# Designing a minibinder for a putative pre-16S rRNA nuclease

The target is a putative pre-16S rRNA nuclease, or possibly one domain of it.

Target sequence: MPEAGAILPDGTVLGFDVGSRRIGVAVGTALGAGARAVAVINVHASGPDWDALDRVHKEWRPDGLVVGDPLTLDDKHQPARKRAHAFARQLRERYALPVVLIDERSSSVEAAQRFARERADGRKRRRDAEALDAMAAAVIVERWLAAPDQATLLP

Starting binder sequence: MTEQERAMALYDRYGAMMAEPEKGPDVVRAAAALSSAFLAGEESREVVRRERPKASPKADELFDVLSSLSDPELDVALAMAYLLVKKQ

The predicted pose of the binder on its target:
């Protein structure tokens, strides 16, 4: 059921790859040429840099928000998963937009494979943690655009 | 086993290591460093397989898998490790 509180299929979304010290941000639309990285947000002891995120939100005016959910096959208690879910709740509170979670397992493998291919082709010539963060966020958005029914609406 | 299935299995091995609270993330960081050294030609896979210090059974399996990977697969393994380590 994509319509009940779900993100509009032709809208703009921001996607998030939540890390402990950095959050990768990408943007995408169903009408565009896929997703692209737009920011990396620092996470401080006091929490994410909300001023920086507010600027990204104002610039892109998204209709919905997609957060990677770092599940493992084992699905045991994971600090990373708690962190991502807490961030998703903060996003909904702050921006009053629909927020969905999408499994990061497949998207993380795809991002790693894509990065490796780009290094092999010479398109990534330096070791580039920010480029990998950006690619992970972009793949999260791409996966949502391709199969929005695989995402879980945050209650 | 297909290339995609092997990549997913490796990701799951990393995830299992990351779930070990005290030393798991350090093992994954060590796996990334070793992968980088293999790709740079600074370490021989065969020598490391034979001579590396014993760790835990899960860590040993991870290092054995890394030692068996082709260079393209190892490049993927390195990127996976970085993605998972950033979550800590």
């Amino acid at each position: 059921m994509p319509e009940a509180g779900a993100i509009l299929p032709d809208g703009t979304v921001l996607g998030f790859d939540v890390g402990s010290r950095r959050i990768g941000v990408a943007v995408g639309t169903a009408l565009g040429a896929g997703a692209r990285a737009v920011a990396v947000i620092n996470v401080h002891a006091s929490g994410p840099d909300w001023d920086a995120l507010d600027r990204v939100h104002k610039e892109w005016r998204p209709d919905g928000l997609v957060v990677g959910d770092p599940l493992t096959l084992d699905d045991k208690h994971q600090p990373a998963r708690k962190r991502a879910h807490a961030f998703a709740r903060q996003l909904r509170e702050r921006y009053a937009l629909p927020v969905v979670l999408i499994d990061e397992r497949s998207s993380s493998v795809e991002a790693a494979q894509r990065f490796a291919r780009e290094r092999a082709d010479g398109r990534k010539r330096r070791r580039d943690a920010e480029a990998l963060d950006a690619m992970a966020a972009a793949v999260i958005v791409e996966r949502w655009l391709a199969a929005p029914d695989q995402a879980t609406l945050l209650p | 086993m297909t290339e995609q299935e092997r990549a997913m299995a490796l990701y799951d091995r990393y995830g299992a290591m990351m779930a070990e609270p005290e030393k798991g993330p350090d093992v994954v960081r060590a796996a990334a460093a070793l992968s980088s050294a293999f790709l740079a030609g600074e370490e021989s896979r065969e020598v490391v397989r034979r001579e590396r210090p014993k760790a835990s059974p899960k860590a040993d399996e991870l290092f054995d898998v890394l030692s068996s990977l082709s260079d393209p697969e190892l490049d993927v393994a390195l990127a996976m490790a970085y993605l998972l380590v950033k979550k800590q």

Every structure and every effect on binding described here comes from computation, not from experiment.

## 1. D75Y and K87M

What happens when D75Y and K87M enter the binder's fifth helix together? The modelled interaction gets much weaker, and the starting sequence remains the working design.

D75 formed a salt bridge with the target's R119, while K87 formed salt bridges with its D17 and E104. Neither replacement is charged, and the variant has no reliable pose. Lost charge pairing is a plausible cause, though we cannot divide the blame.

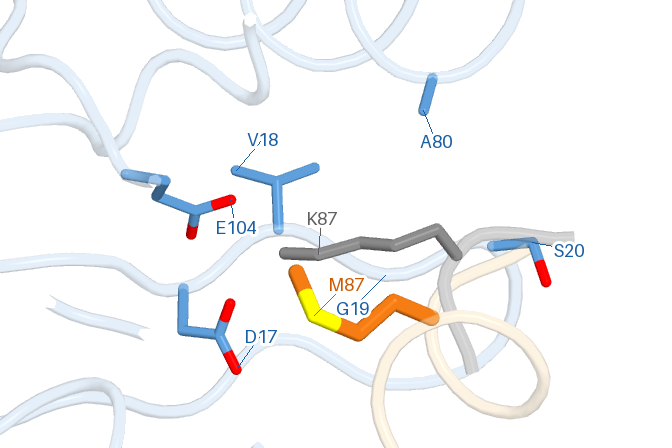
K87M overlaid on the earlier pose near target D17, S20 and E104, with the old side chain gray, the new one orange and target residues blue. Dashes in these pictures mark polar contacts in a single prediction; the text counts only contacts that most of the models share.

## 2. G15A

Can one added methyl group, G15A in the first helix, matter? The modelled interaction becomes much stronger, and G15A joins the working design.

G15 only grazed the target's T72 and Q78, and A15 just brushes its L71 and L73. The binder's Q88 even loses a backbone hydrogen bond to target S20. These contacts do not explain the gain. Alanine favors a helix more than glycine does, so it may steady this one.

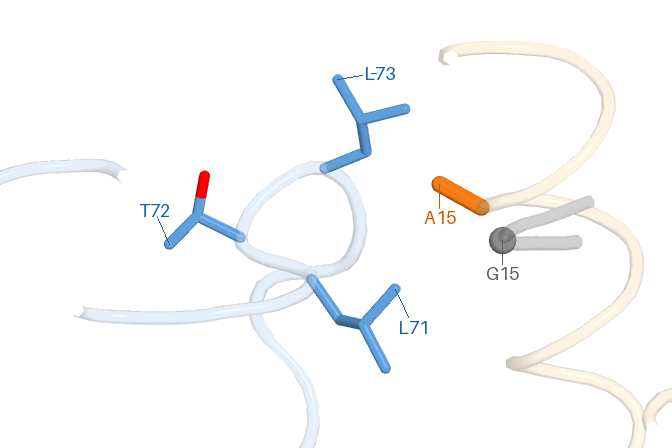
G15A beside target L71, T72 and L73.

## 3. K86N

What does K86N do near the end of the fifth helix? It makes the modelled interaction much weaker and is set aside.

K86 formed salt bridges with the target's D17 and D133. N86 keeps the backbone bonds to target S20, rests against G19 and R22, and hydrogen bonds to the backbone of S20, R21 and R22. A short amide suits such a loop, but in this binder the new bonds apparently do not repay the lost charge pairing.

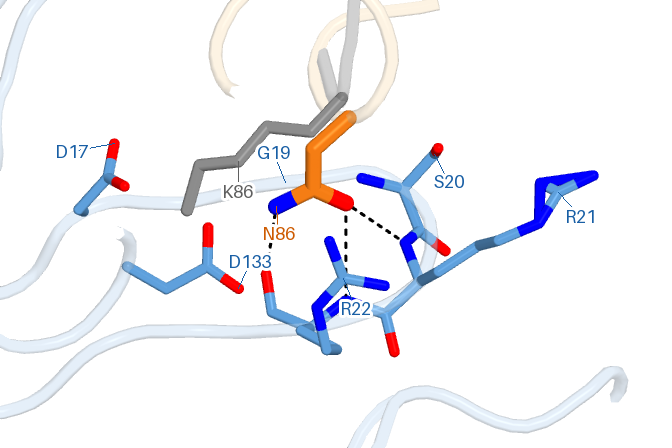
K86N with target D17, D133 and the stretch from G19 to R22.

## 4. Y11E and M18I

How does the first helix take Y11E together with M18I? The modelled interaction weakens sharply, so neither is kept.

Y11 lay against the target's R105, S108 and V109, and M18 against its L71. No dependable pose emerges for the variant. Glutamate replaces a broad ring with a charge, and isoleucine is stiffer than methionine, so either could spoil the packing.

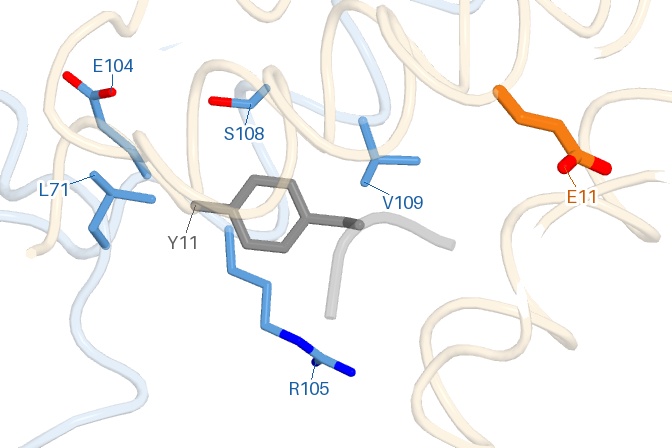
Y11E overlaid on the earlier pose near target R105, S108 and V109.

## 5. S35A and K86N

What if K86N returns, accompanied by S35A in the second helix? The modelled interaction gets stronger, and both substitutions enter the working design alongside G15A.

N86 makes the same contacts as in trial 3, and position 35 has no lasting target contact as serine or alanine. Elsewhere, the binder's F38 now packs against target F115 and R119 and bonds to R119 through its backbone, while the binder's D75 lets go of A116 and R119.

Only S35A separates this variant from trial 3, so it makes the difference when N86 is present, perhaps by helping the second helix settle against the target. Its effect with K86 is untested.

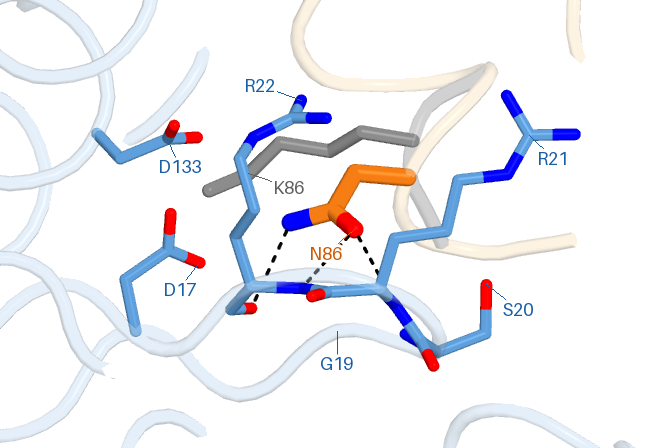
K86N, made together with S35A, near target D17, S20, R21, R22 and D133.

## 6. L83F

Is there room for L83F in the fifth helix? The substitution leaves the modelled interaction far weaker, and leucine stays.

L83 sat against the target's S108, L132 and A136. F83 keeps those neighbors and also reaches D17, but the binder's N86 loses hydrogen bonds to the backbone of target S20 and R22, and its G41 loses one to R119. The larger ring probably nudges the binder out of position.

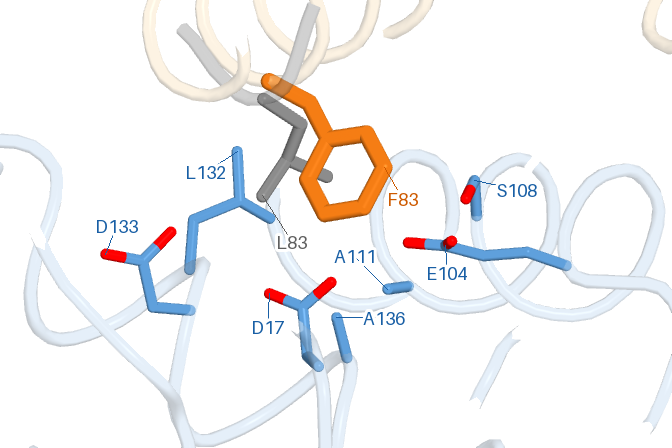
L83F among target D17, S108, L132 and A136.

## 7. E42I

What follows from E42I, in the loop after the second helix? The modelled interaction gets weaker, and the working design keeps E42.

E42 bonded to the target's R119 through its backbone, whereas I42 has no consistent contact. The binder's L39 also loses target F115 and L132, and its L83 loses A136. Since isoleucine has the same backbone atoms, its branched side chain may be acting by reshaping the loop.

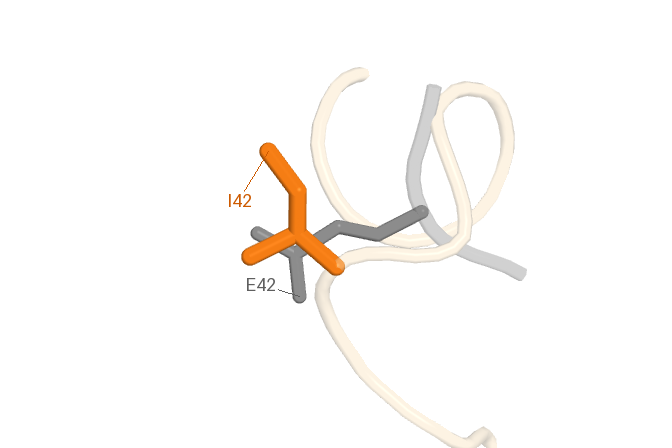
E42I, with the old binder overlaid on the new pose and no target residue near enough to draw.

## 8. D12V

How much does D12V change in the first helix? The modelled interaction becomes much weaker, and the substitution is dropped.

D12 formed a salt bridge with the target's R105, and with valine the binder has no trustworthy pose. Valine cannot pair with arginine's charge and is also a poor helix former, so either property might be responsible.

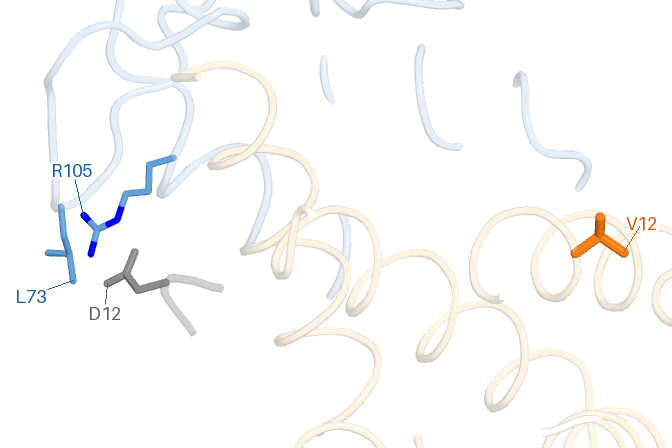
D12V overlaid on the earlier pose beside target L73 and R105.

## 9. E3D and A40V

What do E3D in the first helix and A40V in the second do together? They weaken the modelled interaction greatly, and neither is carried forward.

E3 only skimmed the target's Q113, and A40 bonded to its R126 through the backbone. Neither replacement holds a contact. The binder's Q4 loses target Q113, its M8 loses R105 and S106, and its R29 comes near the like-charged R21. New contacts from binder L39 to R126 and D75 to R119 suggest a shifted pose, which either substitution could cause.

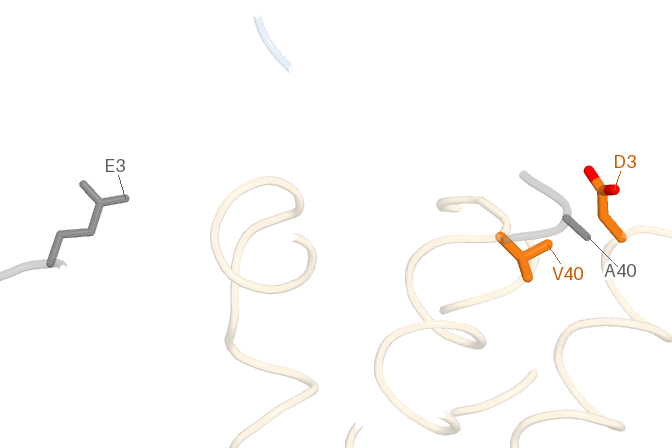
A40V and E3D, with the old binder overlaid on the new pose and no target residue near enough to draw.

## 10. G41Y and Y82M

Suppose the loop takes G41Y while the fifth helix takes Y82M: what results? The modelled interaction is much weaker, so the working design is unchanged.

G41's backbone bond to the target's R119 disappears. Y82 packed on target R22, L132 and D133 and hydrogen bonded to R22 and D133, whereas M82 only packs, against R127, A129 and L132. The binder's F38 also loses its hold, while D75 regains R119. Both the missing hydroxyl and a less flexible loop are possible causes.

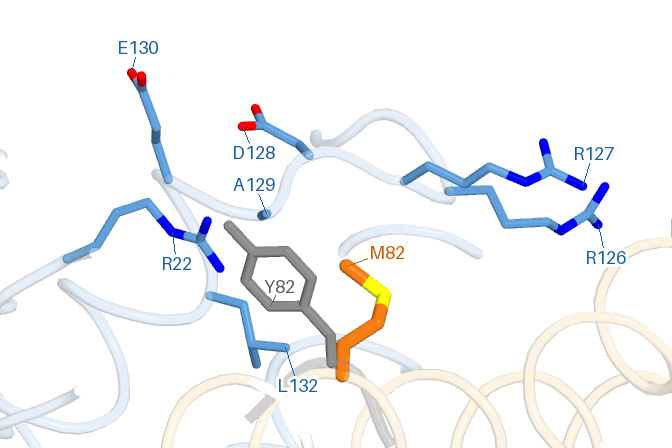
Y82M near target R22, R127, A129 and L132.

## 11. A40L and N86D

Where does pairing A40L with N86D lead? To a much weaker modelled interaction, and both are discarded.

A40 had its backbone bond to target R126, and N86 bonded to the target backbone from S20 to R22. The variant's pose is uncertain. Aspartate lacks asparagine's side-chain hydrogen bond donor and brings negative charge near target D17 and D133, but leucine's bulk may also contribute.

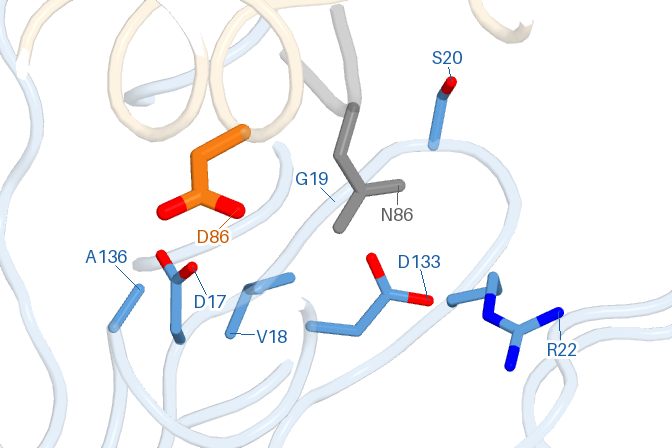
N86D near target D17, S20, R22 and D133.

## 12. E3K and Y11F

How does the first helix respond to E3K with Y11F? The modelled interaction again gets much weaker, and neither is retained.

E3 had only its glancing contact with target Q113, while Y11 packed on R105, S108 and V109. The variant finds no convincing pose. Phenylalanine preserves the ring, so the old contacts offer little explanation. The lost hydroxyl could matter, as could the reversed charge at position 3.

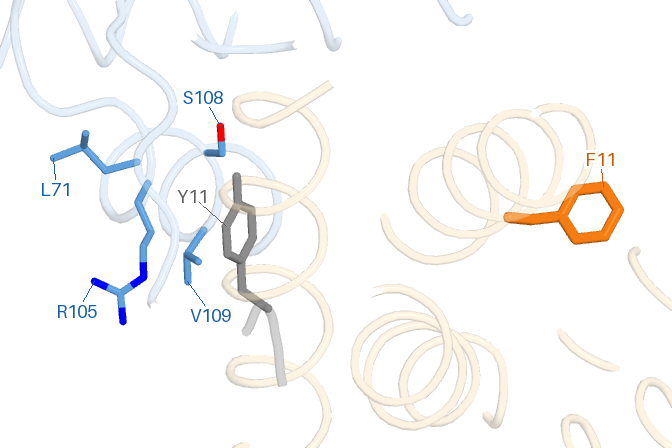
Y11F overlaid on the earlier pose near target R105, S108 and V109.

## 13. D12M

What about D12M, which puts a flexible, helix-friendly side chain in the first helix? A much weaker modelled interaction results, and D12 stays.

The partner for the target's R105 is gone, and no reliable pose remains. Methionine and valine differ in shape and helix preference, yet both fare badly. That points to the missing negative charge as the likely common cause.

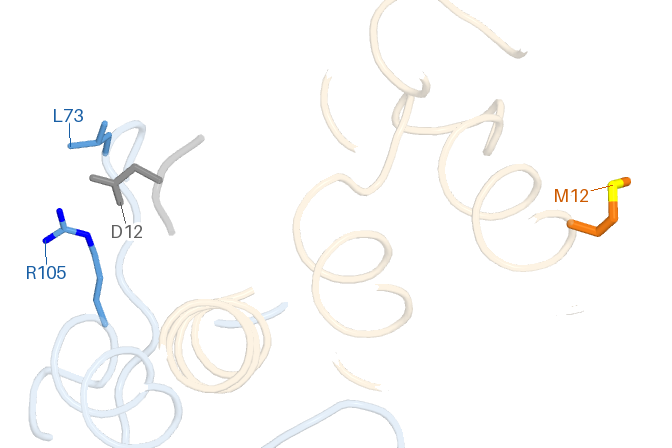
D12M overlaid on the earlier pose beside target L73 and R105.

## 14. Y11R and Y82W

What comes of exchanging two binder tyrosines, through Y11R and Y82W? The modelled interaction weakens markedly, and both tyrosines are kept.

W82 still packs on the target's R22 and L132 and hydrogen bonds to D133. R11 holds none of Y11's contacts, and the binder's Q4 and M8 lose contacts too, although its D75 pairs with target R119 and R126. Repulsion between R11 and target R105 might lift the first helix, but tryptophan's share is unresolved.

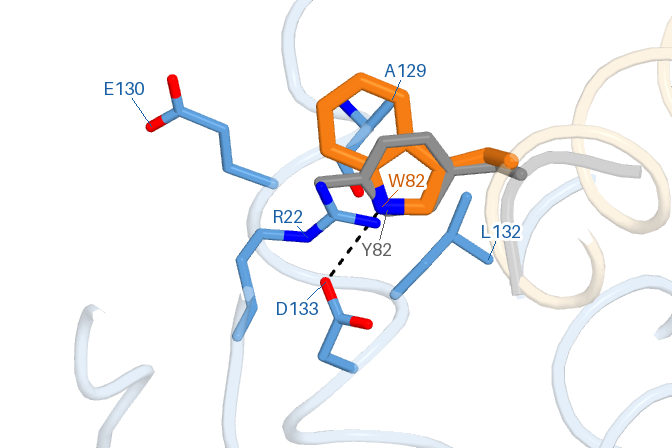
Y82W among target R22, A129, L132 and D133.

## 15. Y11G

What does Y11G do by itself? The modelled interaction becomes far weaker, so Y11 remains.

Glycine leaves no side chain to cover the target's R105, S108 and V109, and the binder cannot be placed with confidence. Unlike the earlier trials at this position, this one isolates the substitution. It probably costs both packing and helix stability.

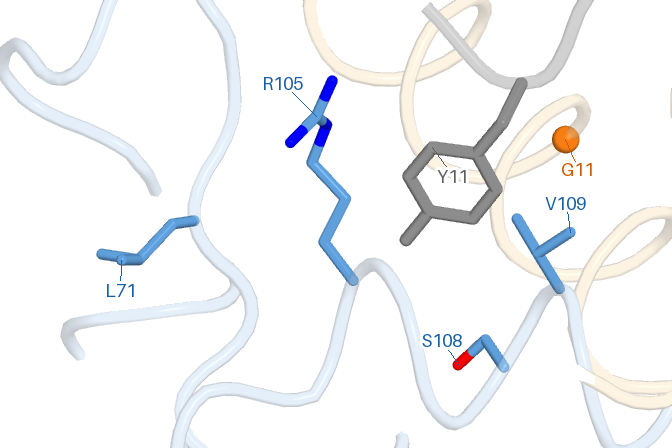
Y11G overlaid on the earlier pose near target R105, S108 and V109.

## 16. F38Y and L83M

How does the binder fare with F38Y and L83M? The modelled interaction gets much weaker, and neither is adopted.

F38 lay against the target's F115 and R119, but Y38 has no stable contact. Its neighbor L39 leaves target F115, A129 and L132 for R126, and the binder's D75 pairs with R119 and R126. M83 keeps target S108 and L132 while trading A136 for A111 and A112. The second helix seems to slip, whether from the added hydroxyl or the altered packing at position 83.

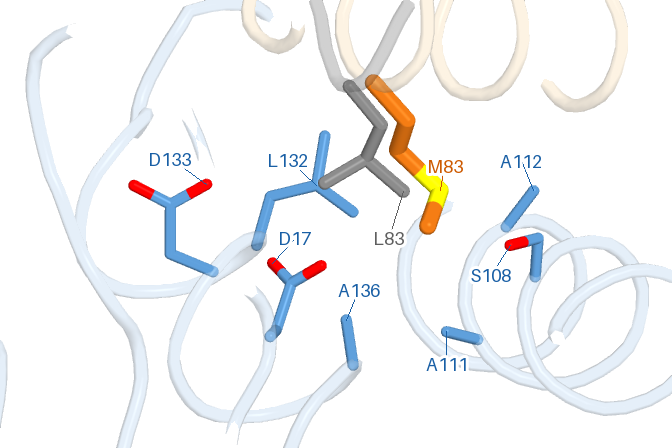
L83M among target S108, A111, A112, L132 and A136.

## What this target wants from a binder

The best design comes from trial 5 and carries G15A, S35A and K86N. Its modelled interaction is much stronger than the starting binder's, and its pose is predicted with confidence.

Final binder sequence: MTEQERAMALYDRYAAMMAEPEKGPDVVRAAAALASAFLAGEESREVVRRERPKASPKADELFDVLSSLSDPELDVALAMAYLLVNKQ

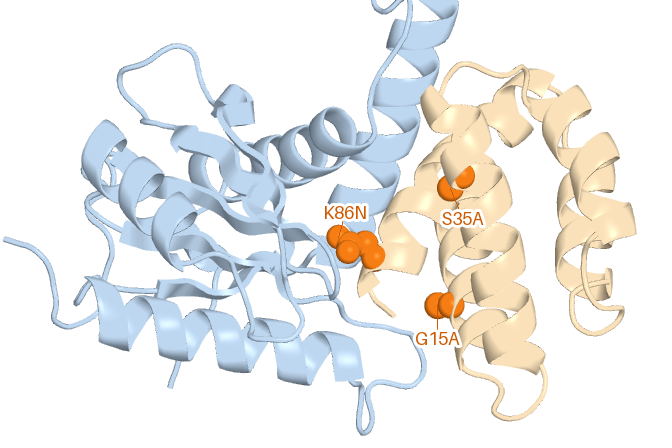
The final complex, with the target pale blue, the binder pale orange and the side chains that differ from the start as orange spheres.

On the binder's first helix, the predictions favor M8 and Y11 packing around target R105 and V109, with acidic D12 paired to R105. On the second, they favor hydrophobic F38 and L39 against target F115, followed by A40, G41 and E42, whose backbones bond to target R126 or R119. Alanine is favored at 15 and, alongside N86, at 35, though neither position makes much contact.

On the fifth helix, the favored design has leucine at 83 against target L132, tyrosine at 82 bonding to target R22 and D133, and lysine at 87 pairing with target D17 and E104. Asparagine at 86 bonds to the target's S20 loop, but is favored only in the presence of A35.

The predictions argue most directly against a hydrophobic residue at 12, glycine at 11, isoleucine at 42 and phenylalanine at 83. Enlarging positions 38, 40 or 41, or changing Y82 or K87, also looks risky, although those substitutions were tried only in pairs.